Substitutions in a minibinder against a Gulosibacter MarR family regulator

The target was a MarR family winged helix-turn-helix transcriptional regulator from Gulosibacter.

Target sequence: MTDPHDHNRVAARLVMYGSRFATYARLRASEPRSVVALRILSLLQQLGPIRIGDIALRERLSQPAISTSVTKLEADGLVARESDPTDARATVVRLTEAGDAEIRAFRLRAGEAVRPALEQLDEDEWVTLARATDILERLTIDEPPHPHHH

Starting binder sequence: SELIEKFEKVVKYMNENLFPDDPQELIYEDAKALYETGDPDYIEEAKEKVRNFIELYSGPGYTDDPEAAKAMEELKDAL

Predicted complex (target, then binder):
């Protein structure tokens, strides 16, 4: 029986099932863009323009993986590369208006893809889940970004 | 390359038939991009990511499935 006061167990399960639910939603939506591409778009929407090296560090992915995905996203008009005026060796990536629309559309498509599973919930479960999403929003909005490395 | 093709096969099978997980796809995409640079240092880094994937996903819930075990052995052999 799960100890209702075991906060560490709840935290671990929240991380595990939150991750699985996000993956589940993406796969049910049949999203053609890669996970790396979606992470780049989401990060740029959240933080604004970022150097490729800083995207790689923050996402814990290699610079070649980020550069490859940025090239594809740029070809689709979703991001734009710019040189860093303070360091010509650095490339800054920004989200275009089309890129912002695309990440927003993805979230809507992912939500619609999981709607049939969510429709199986009773009203109490819906209320509980809605409250959980409000809590998660507060927790992740209040979490400061990682410090920049210079 | 044979390594990247075998890796894609494992990740696709697990996503379609077992427990899909974003780290599986992230590791695959990262290794593929590193390998495709053609740079010997990046290729070695790609192989290390494949070794880490094998260690992480060679256990209960994954390779106790016979088809996943077979695909995983083919990946190991390509390494």
């Amino acid at each position: 029986m799960t100890d209702p006061h075991d906060h560490n167990r709840v935290a671990a399960r929240l991380v595990m099932y939150g991750s699985r639910f996000a993956t589940y939603a993406r796969l049910r939506a049949s999203e053609p863009r890669s996970v790396v591409a979606l992470r780049i778009l989401s990060l740029l929407q959240q933080l604004g323009p970022i150097r490729i090296g800083d995207i790689a560090l923050r996402e814990r992915l290699s610079q070649p993986a980020i550069s490859t995905s940025v090239t594809k996203l740029e070809a689709d008009g979703l991001v734009a590369r710019e040189s860093d005026p303070t360091d010509a060796r650095a490339t800054v990536v920004r989200l275009t208006e089309a890129g912002d629309a695309e990440i927003r559309a993805f979230r809507l498509r992912a939500g619609e893809a999981v709607r049939p599973a969510l429709e199986q919930l009773d009203e109490d479960e819906w209320v509980t889940l809605a409250r959980a999403t409000d809590i998660l929003e507060r927790l992740t909005i209040d979490e400061p970004p990682h410090p920049h490395h210079h | 390359s044979e390594l990247i093709e075998k890796f894609e096969k494992v990740v696709k099978y697990m996503n379609e038939n077992l427990f899909p997980d974003d780290p599986q796809e992230l590791i695959y995409e990262d290794a593929k991009a590193l390998y495709e640079t053609g740079d010997p240092d990046y290729i070695e880094e790609a192989k290390e990511k494949v070794r880490n994937f094998i260690e992480l996903y060679s256990g209960p819930g994954y390779t106790d499935d016979p088809e996943a075990a077979k695909a995983m052995e083919e990946l190991k052999d390509a390494l």

All structures and binding outcomes described here were computed, not measured in experiments.

Modeling suggested that, upon D30R, the binder lost much of its affinity. D30, in the binder's second helix, had rested against target L61 and S62 and hydrogen-bonded to the side chain and backbone of S62. With arginine, no reliable binding mode emerged. A long, positive side chain probably could not replace a short hydrogen-bond acceptor against this loop.

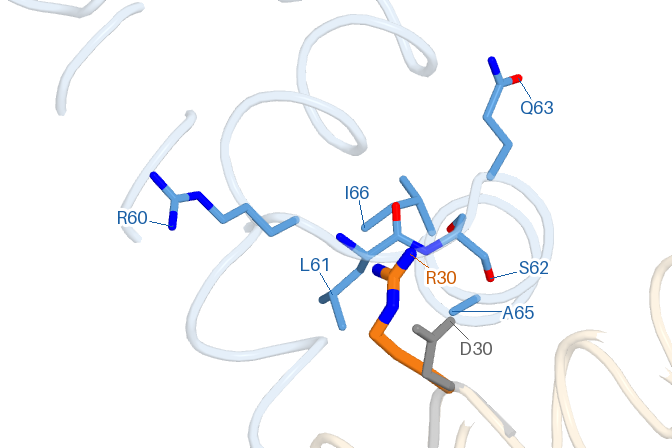
D30R overlaid on the earlier pose near target L61 and S62, with the old side chain gray, the new one orange and target residues blue. These views use one predicted model apiece and draw its polar contacts as dashes; the discussion ignores those that don't recur across predictions.

L34F and Y42D, applied together, yielded a far looser predicted binder. Binder L34 had lain against target S62 and P64, and Y42, in the third helix, also touched P64. The candidate could not be placed with confidence. Crowding by phenylalanine or loss of the tyrosine ring against proline could have been responsible.

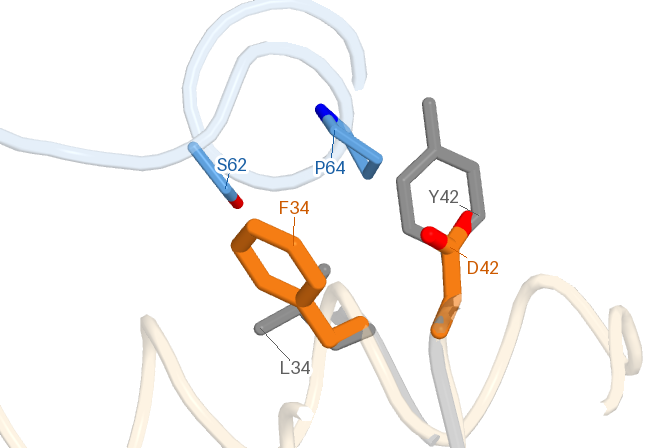
L34F and Y42D overlaid on the earlier pose beside target S62 and P64.

Introducing E29I decreased the predicted affinity. The binder's glutamate had hydrogen-bonded to target S34 and the backbone of V35 while touching V36. Isoleucine kept only the V36 contact, and binder L26 lost its own contact with that valine. Nonpolar contact alone was apparently a poor exchange for the hydrogen bonds.

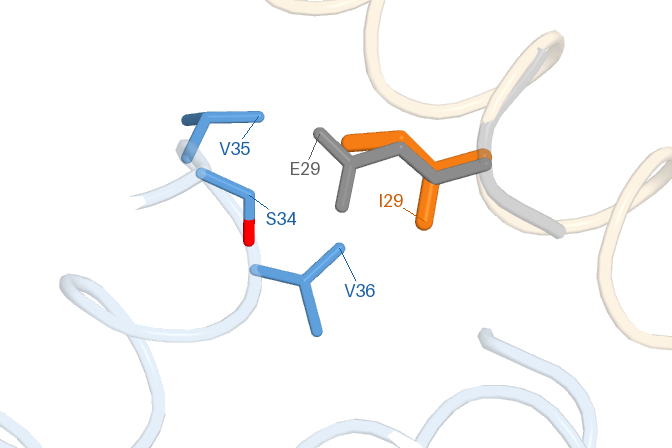
E29I beside target S34, V35 and V36.

The P20G and D30N pair seemed to hurt in the model. Binder loop residue P20 had sat against target T23, whereas glycine only grazed R20 and T23. N30 preserved the hydrogen bonds to target S62 but packed less fully against it. A more flexible binder loop or the loss of charge at position 30 might explain the decline.

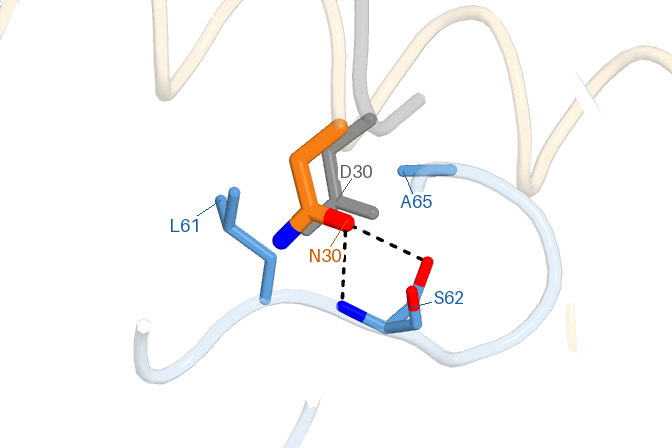
D30N near target L61, S62 and A65.

In predicted binding, L26T with T37V was a large step backward, leaving no dependable pose. Binder L26 had nestled among target V35, V36, R39 and L61, while T37 touched P64. Threonine was plausibly too short and polar for that largely hydrophobic patch, though its effect was not separated from that of T37V.

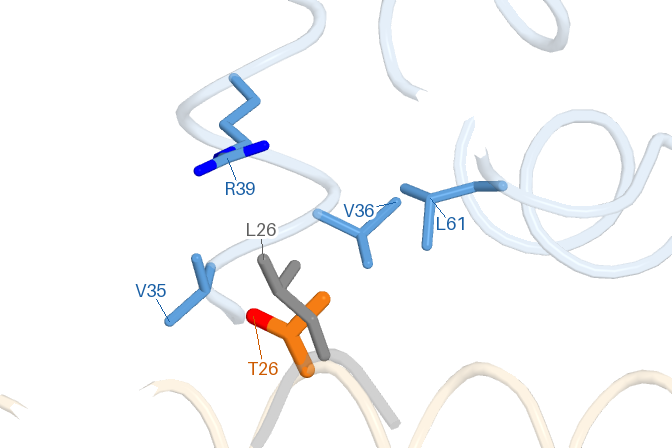
L26T overlaid on the earlier pose among target V35, V36, R39 and L61.

Modeling suggested that, with L26R and A33Y, affinity fell steeply and the binder had no convincing placement. Arginine would have brought positive charge into the leucine's patch, next to target R39. Tyrosine would have needed far more room than the alanine that had lain against target A65. Either could have disrupted the interface.

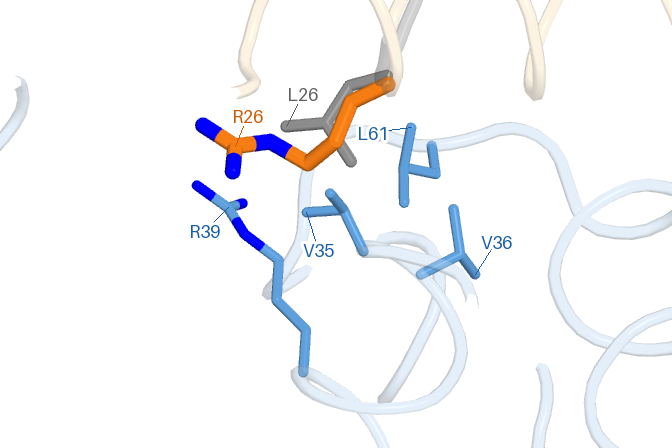
L26R overlaid on the earlier pose among target V35, V36, R39 and L61.

T37S yielded a binder predicted to be about equivalent to the working design, and it was not kept. Serine lacks threonine's methyl group and no longer held contact with target P64. That contact therefore seemed to contribute little.

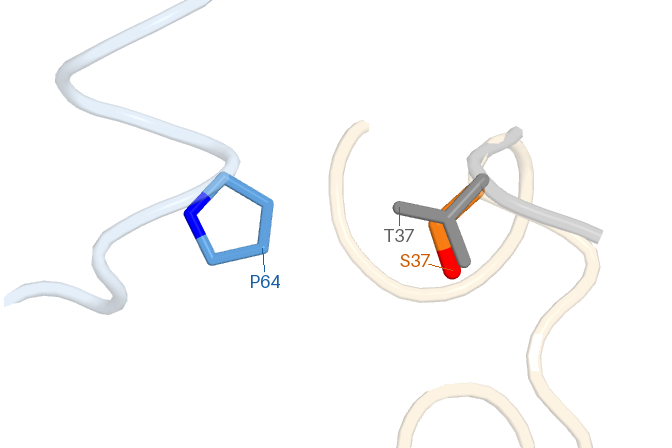
T37S beside target P64.

Introducing F19I increased the predicted affinity, and this candidate became the working design. The phenylalanine, in the loop after the binder's first helix, had leaned on target R20, whereas isoleucine made no lasting target contact. The contacts did not explain the gain, although the smaller side chain may have suited the loop better.

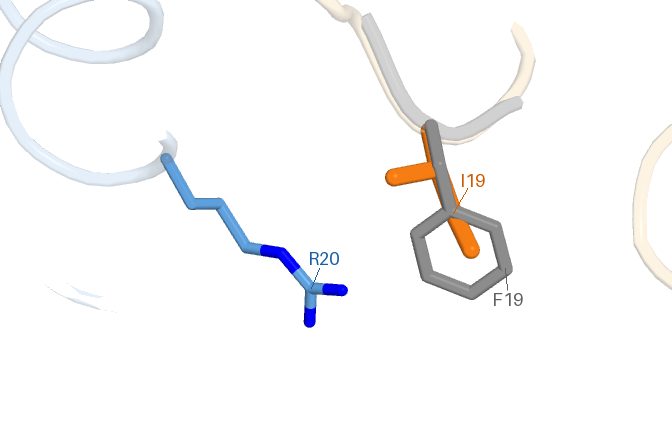
F19I near target R20.

The E29Q and Y42M substitutions seemed to hurt predicted binding badly. Methionine still touched target P64, but glutamine kept only the V36 contact, losing the hydrogen bonds to target S34 and V35. Binder E25 also lost its salt bridge to target R26. The resemblance to E29I suggested a need for glutamate, though Y42M could have contributed.

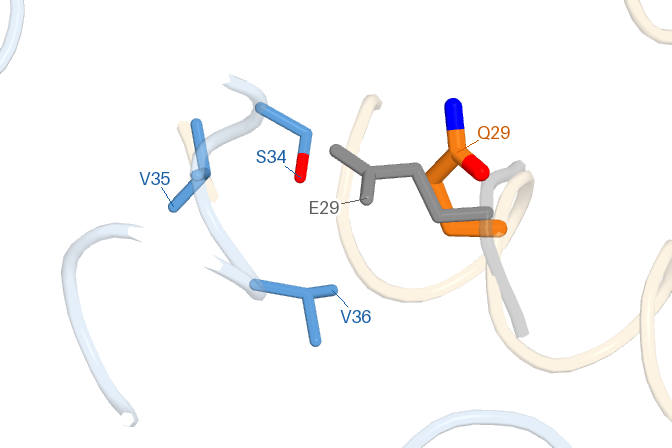
E29Q beside target S34, V35 and V36.

Y42D with A71L was a step backward in predicted binding. Aspartate gave up the tyrosine's contact with target P64, while position 71, in the binder's fourth helix, engaged the target with neither side chain. The lost ring contact was the visible explanation, but an effect of A71L on the fold remained possible.

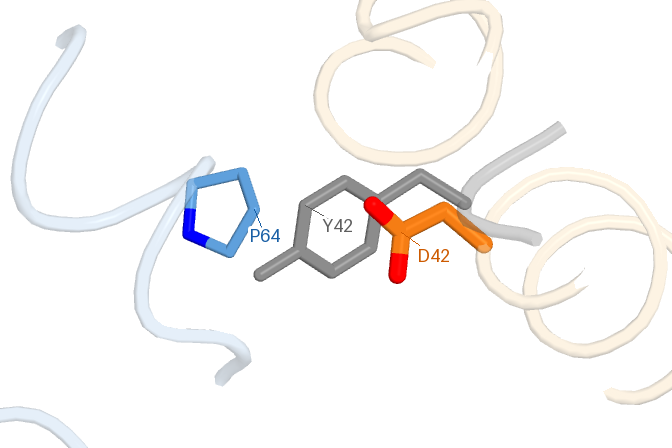
Y42D near target P64.

Modeling suggested that D30T with T37K cost the binder much of its affinity, and no trustworthy complex emerged. Threonine replaced the carboxylate that had bonded to target S62, while lysine put a long, charged side chain where T37 had met target P64. This candidate could not distinguish the two effects.

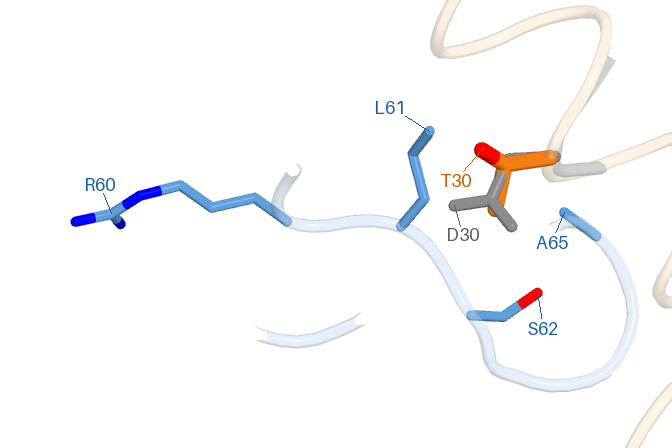
D30T overlaid on the earlier pose near target R60, L61, S62 and A65.

D30T combined with Y42S yielded a much looser predicted binder, again without a reliable pose. Besides losing the aspartate at target S62, it exchanged the ring against target P64 for a small hydroxyl side chain. Suspicion fell on D30T, which was shared with the previous candidate.

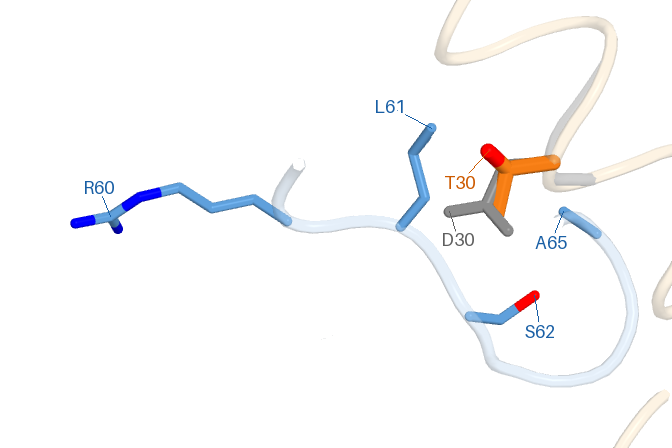
D30T from the pairing with Y42S, overlaid on the earlier pose near target L61 and S62.

Introducing N15H and E45Q raised the predicted affinity, and both entered the working design. H15, in the binder's first helix, brushed target L27, where asparagine had made no steady contact. Q45, in the third helix, lost the glutamate's faint contact with target S62. Elsewhere, binder I19 gained contact with target R20, D22 stopped packing against target T23, and E29 lost its bond to the target V35 backbone. These mixed shifts offered no clear explanation, and neither substitution could be credited alone.

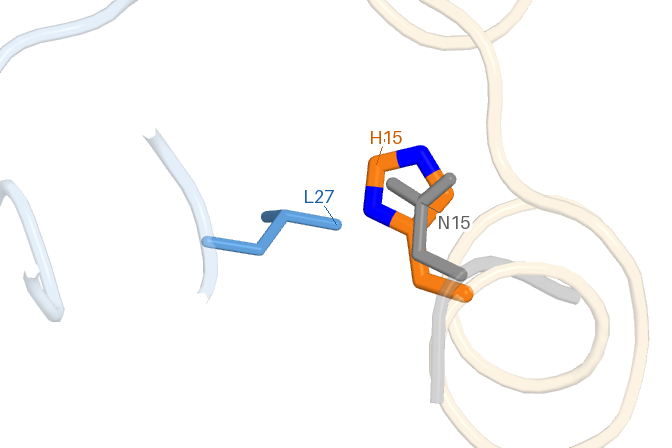
N15H beside target L27.

The M14G and H15N pair seemed to hurt in the model. This was despite N15 settling against target L27 and binder E29 regaining its bond to the target V35 backbone. Position 14 had no steady target contact before or after, so glycine may instead have destabilized the binder's first helix.

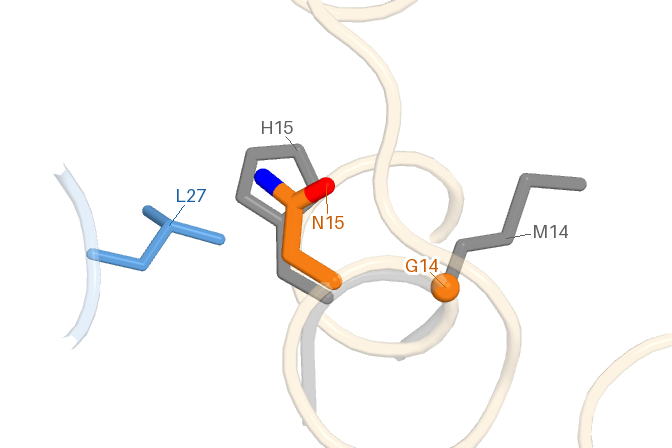
H15N and M14G near target L27.

In predicted binding, E5K with P23E was an improvement, and both were carried forward. Neither binder position, in the first and second helices respectively, held a target contact before or after, and I19 lost its contact with target R20. The contacts left the gain unexplained. Altered helix stability or surface charge was a possible cause.

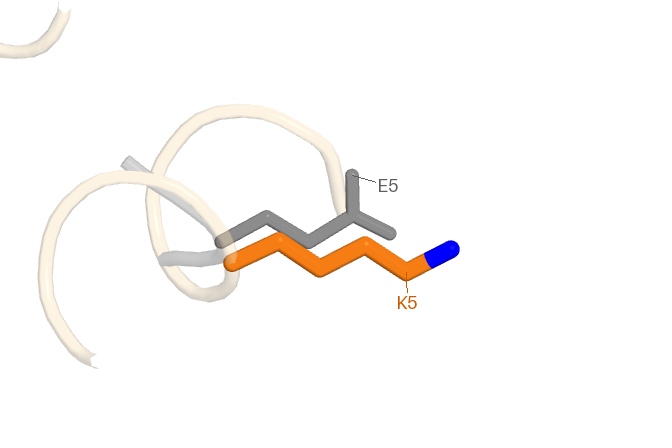
E5K, with no target residue close enough to be drawn.

Modeling suggested that, upon H15N and N52S, the binder roughly retained its affinity, so the working design stayed as it was. N15 lay more fully against target L27 than histidine had, and binder D22 regained packing with target T23. Position 52, in the third helix, made no steady target contact either way. Histidine thus appeared dispensable, which made M14G the likelier cause of the earlier decline.

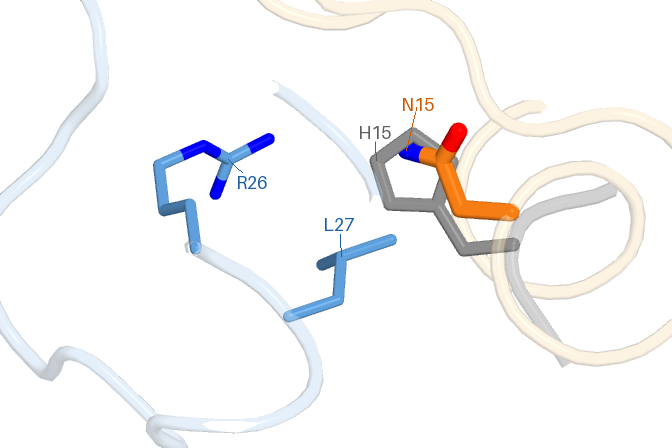
H15N near target R26 and L27.

E25K with E29D yielded a far looser predicted binder. E25 had formed a salt bridge with target R26 and touched V35, whereas lysine placed a like charge near that arginine. D29, one carbon shorter than glutamate, lost the hydrogen bond to target S34 and only skimmed S34, V36 and A65. Binder D22 regained packing with target T23, but repulsion and insufficient reach probably outweighed it.

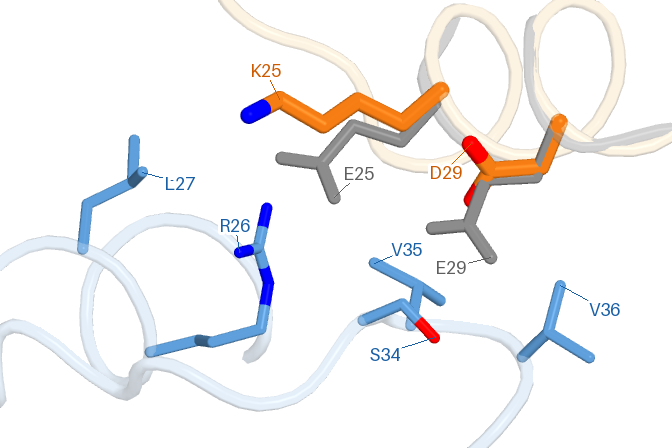
E29D and E25K near target R26, S34, V35 and V36.

Introducing D22E and L26N sharply decreased the predicted affinity. E22 still touched target V35 but lost the aspartate's hydrogen bond to T23 and salt bridge with R26, so keeping the charge did not preserve the interactions. N26 hydrogen-bonded to target R39 but gave up leucine's packing against V35, V36, R39 and L61. Both losses plausibly mattered.

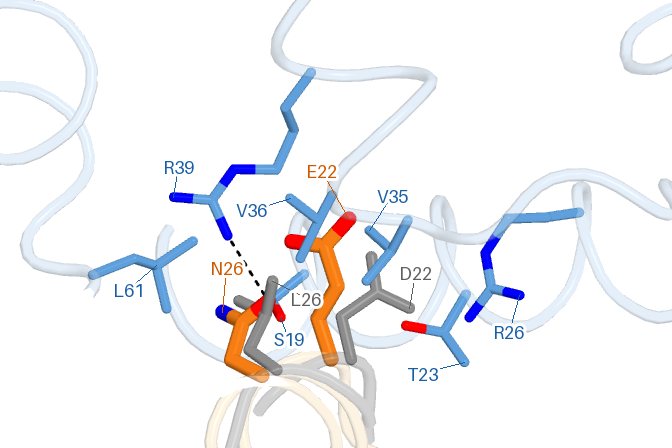
L26N and D22E near target T23, R26, V35, V36, R39 and L61.

The D30T substitution alone seemed to do severe harm to predicted binding, leaving no credible pose. Threonine, short and branched, presumably could not reproduce aspartate's hydrogen bonds to target S62 or its fit against L61. It could therefore have accounted for the losses in both earlier pairs containing it.

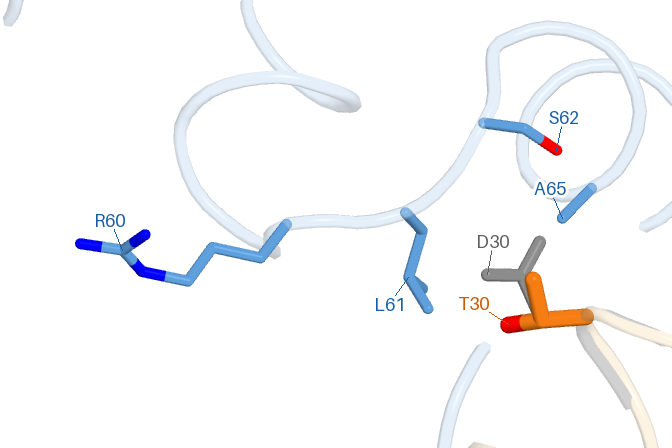
D30T near target R60, L61, S62 and A65.

The best design overall carried E5K, N15H, F19I, P23E and E45Q. It had a confidently modeled interface and was predicted to bind far better than the starting design.

Final binder sequence: SELIKKFEKVVKYMHENLIPDDEQELIYEDAKALYETGDPDYIEQAKEKVRNFIELYSGPGYTDDPEAAKAMEELKDAL

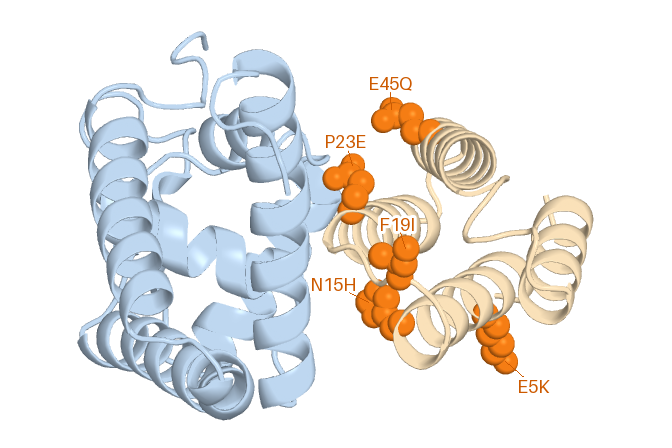
The final complex, with the target pale blue, the binder pale orange and side chains differing from the start as orange spheres.

The predictions favored preserving the face of the binder's second helix. Position 30 had the clearest preference, for aspartate bonded to target S62, followed by glutamate at 29 reaching target S34. Candidates with substitutions in pairs also supported leucine at 26 against target V35, V36, R39 and L61, and aspartate at 22 and glutamate at 25 facing target R26. With less certainty, the predictions favored proline at 20 against target T23 and L27, a small alanine at 33 against target A65, and leucine at 34 and tyrosine at 42 around target P64. Position 37 tolerated serine as well as threonine.

The predictions disfavored arginine or threonine at binder position 30, polar or charged replacements for L26, positive charge facing target R26, and altered length in the acidic side chains at 22 and 29. The predicted gains all came from substitutions outside this core, at positions that made no firm target contact in the final design.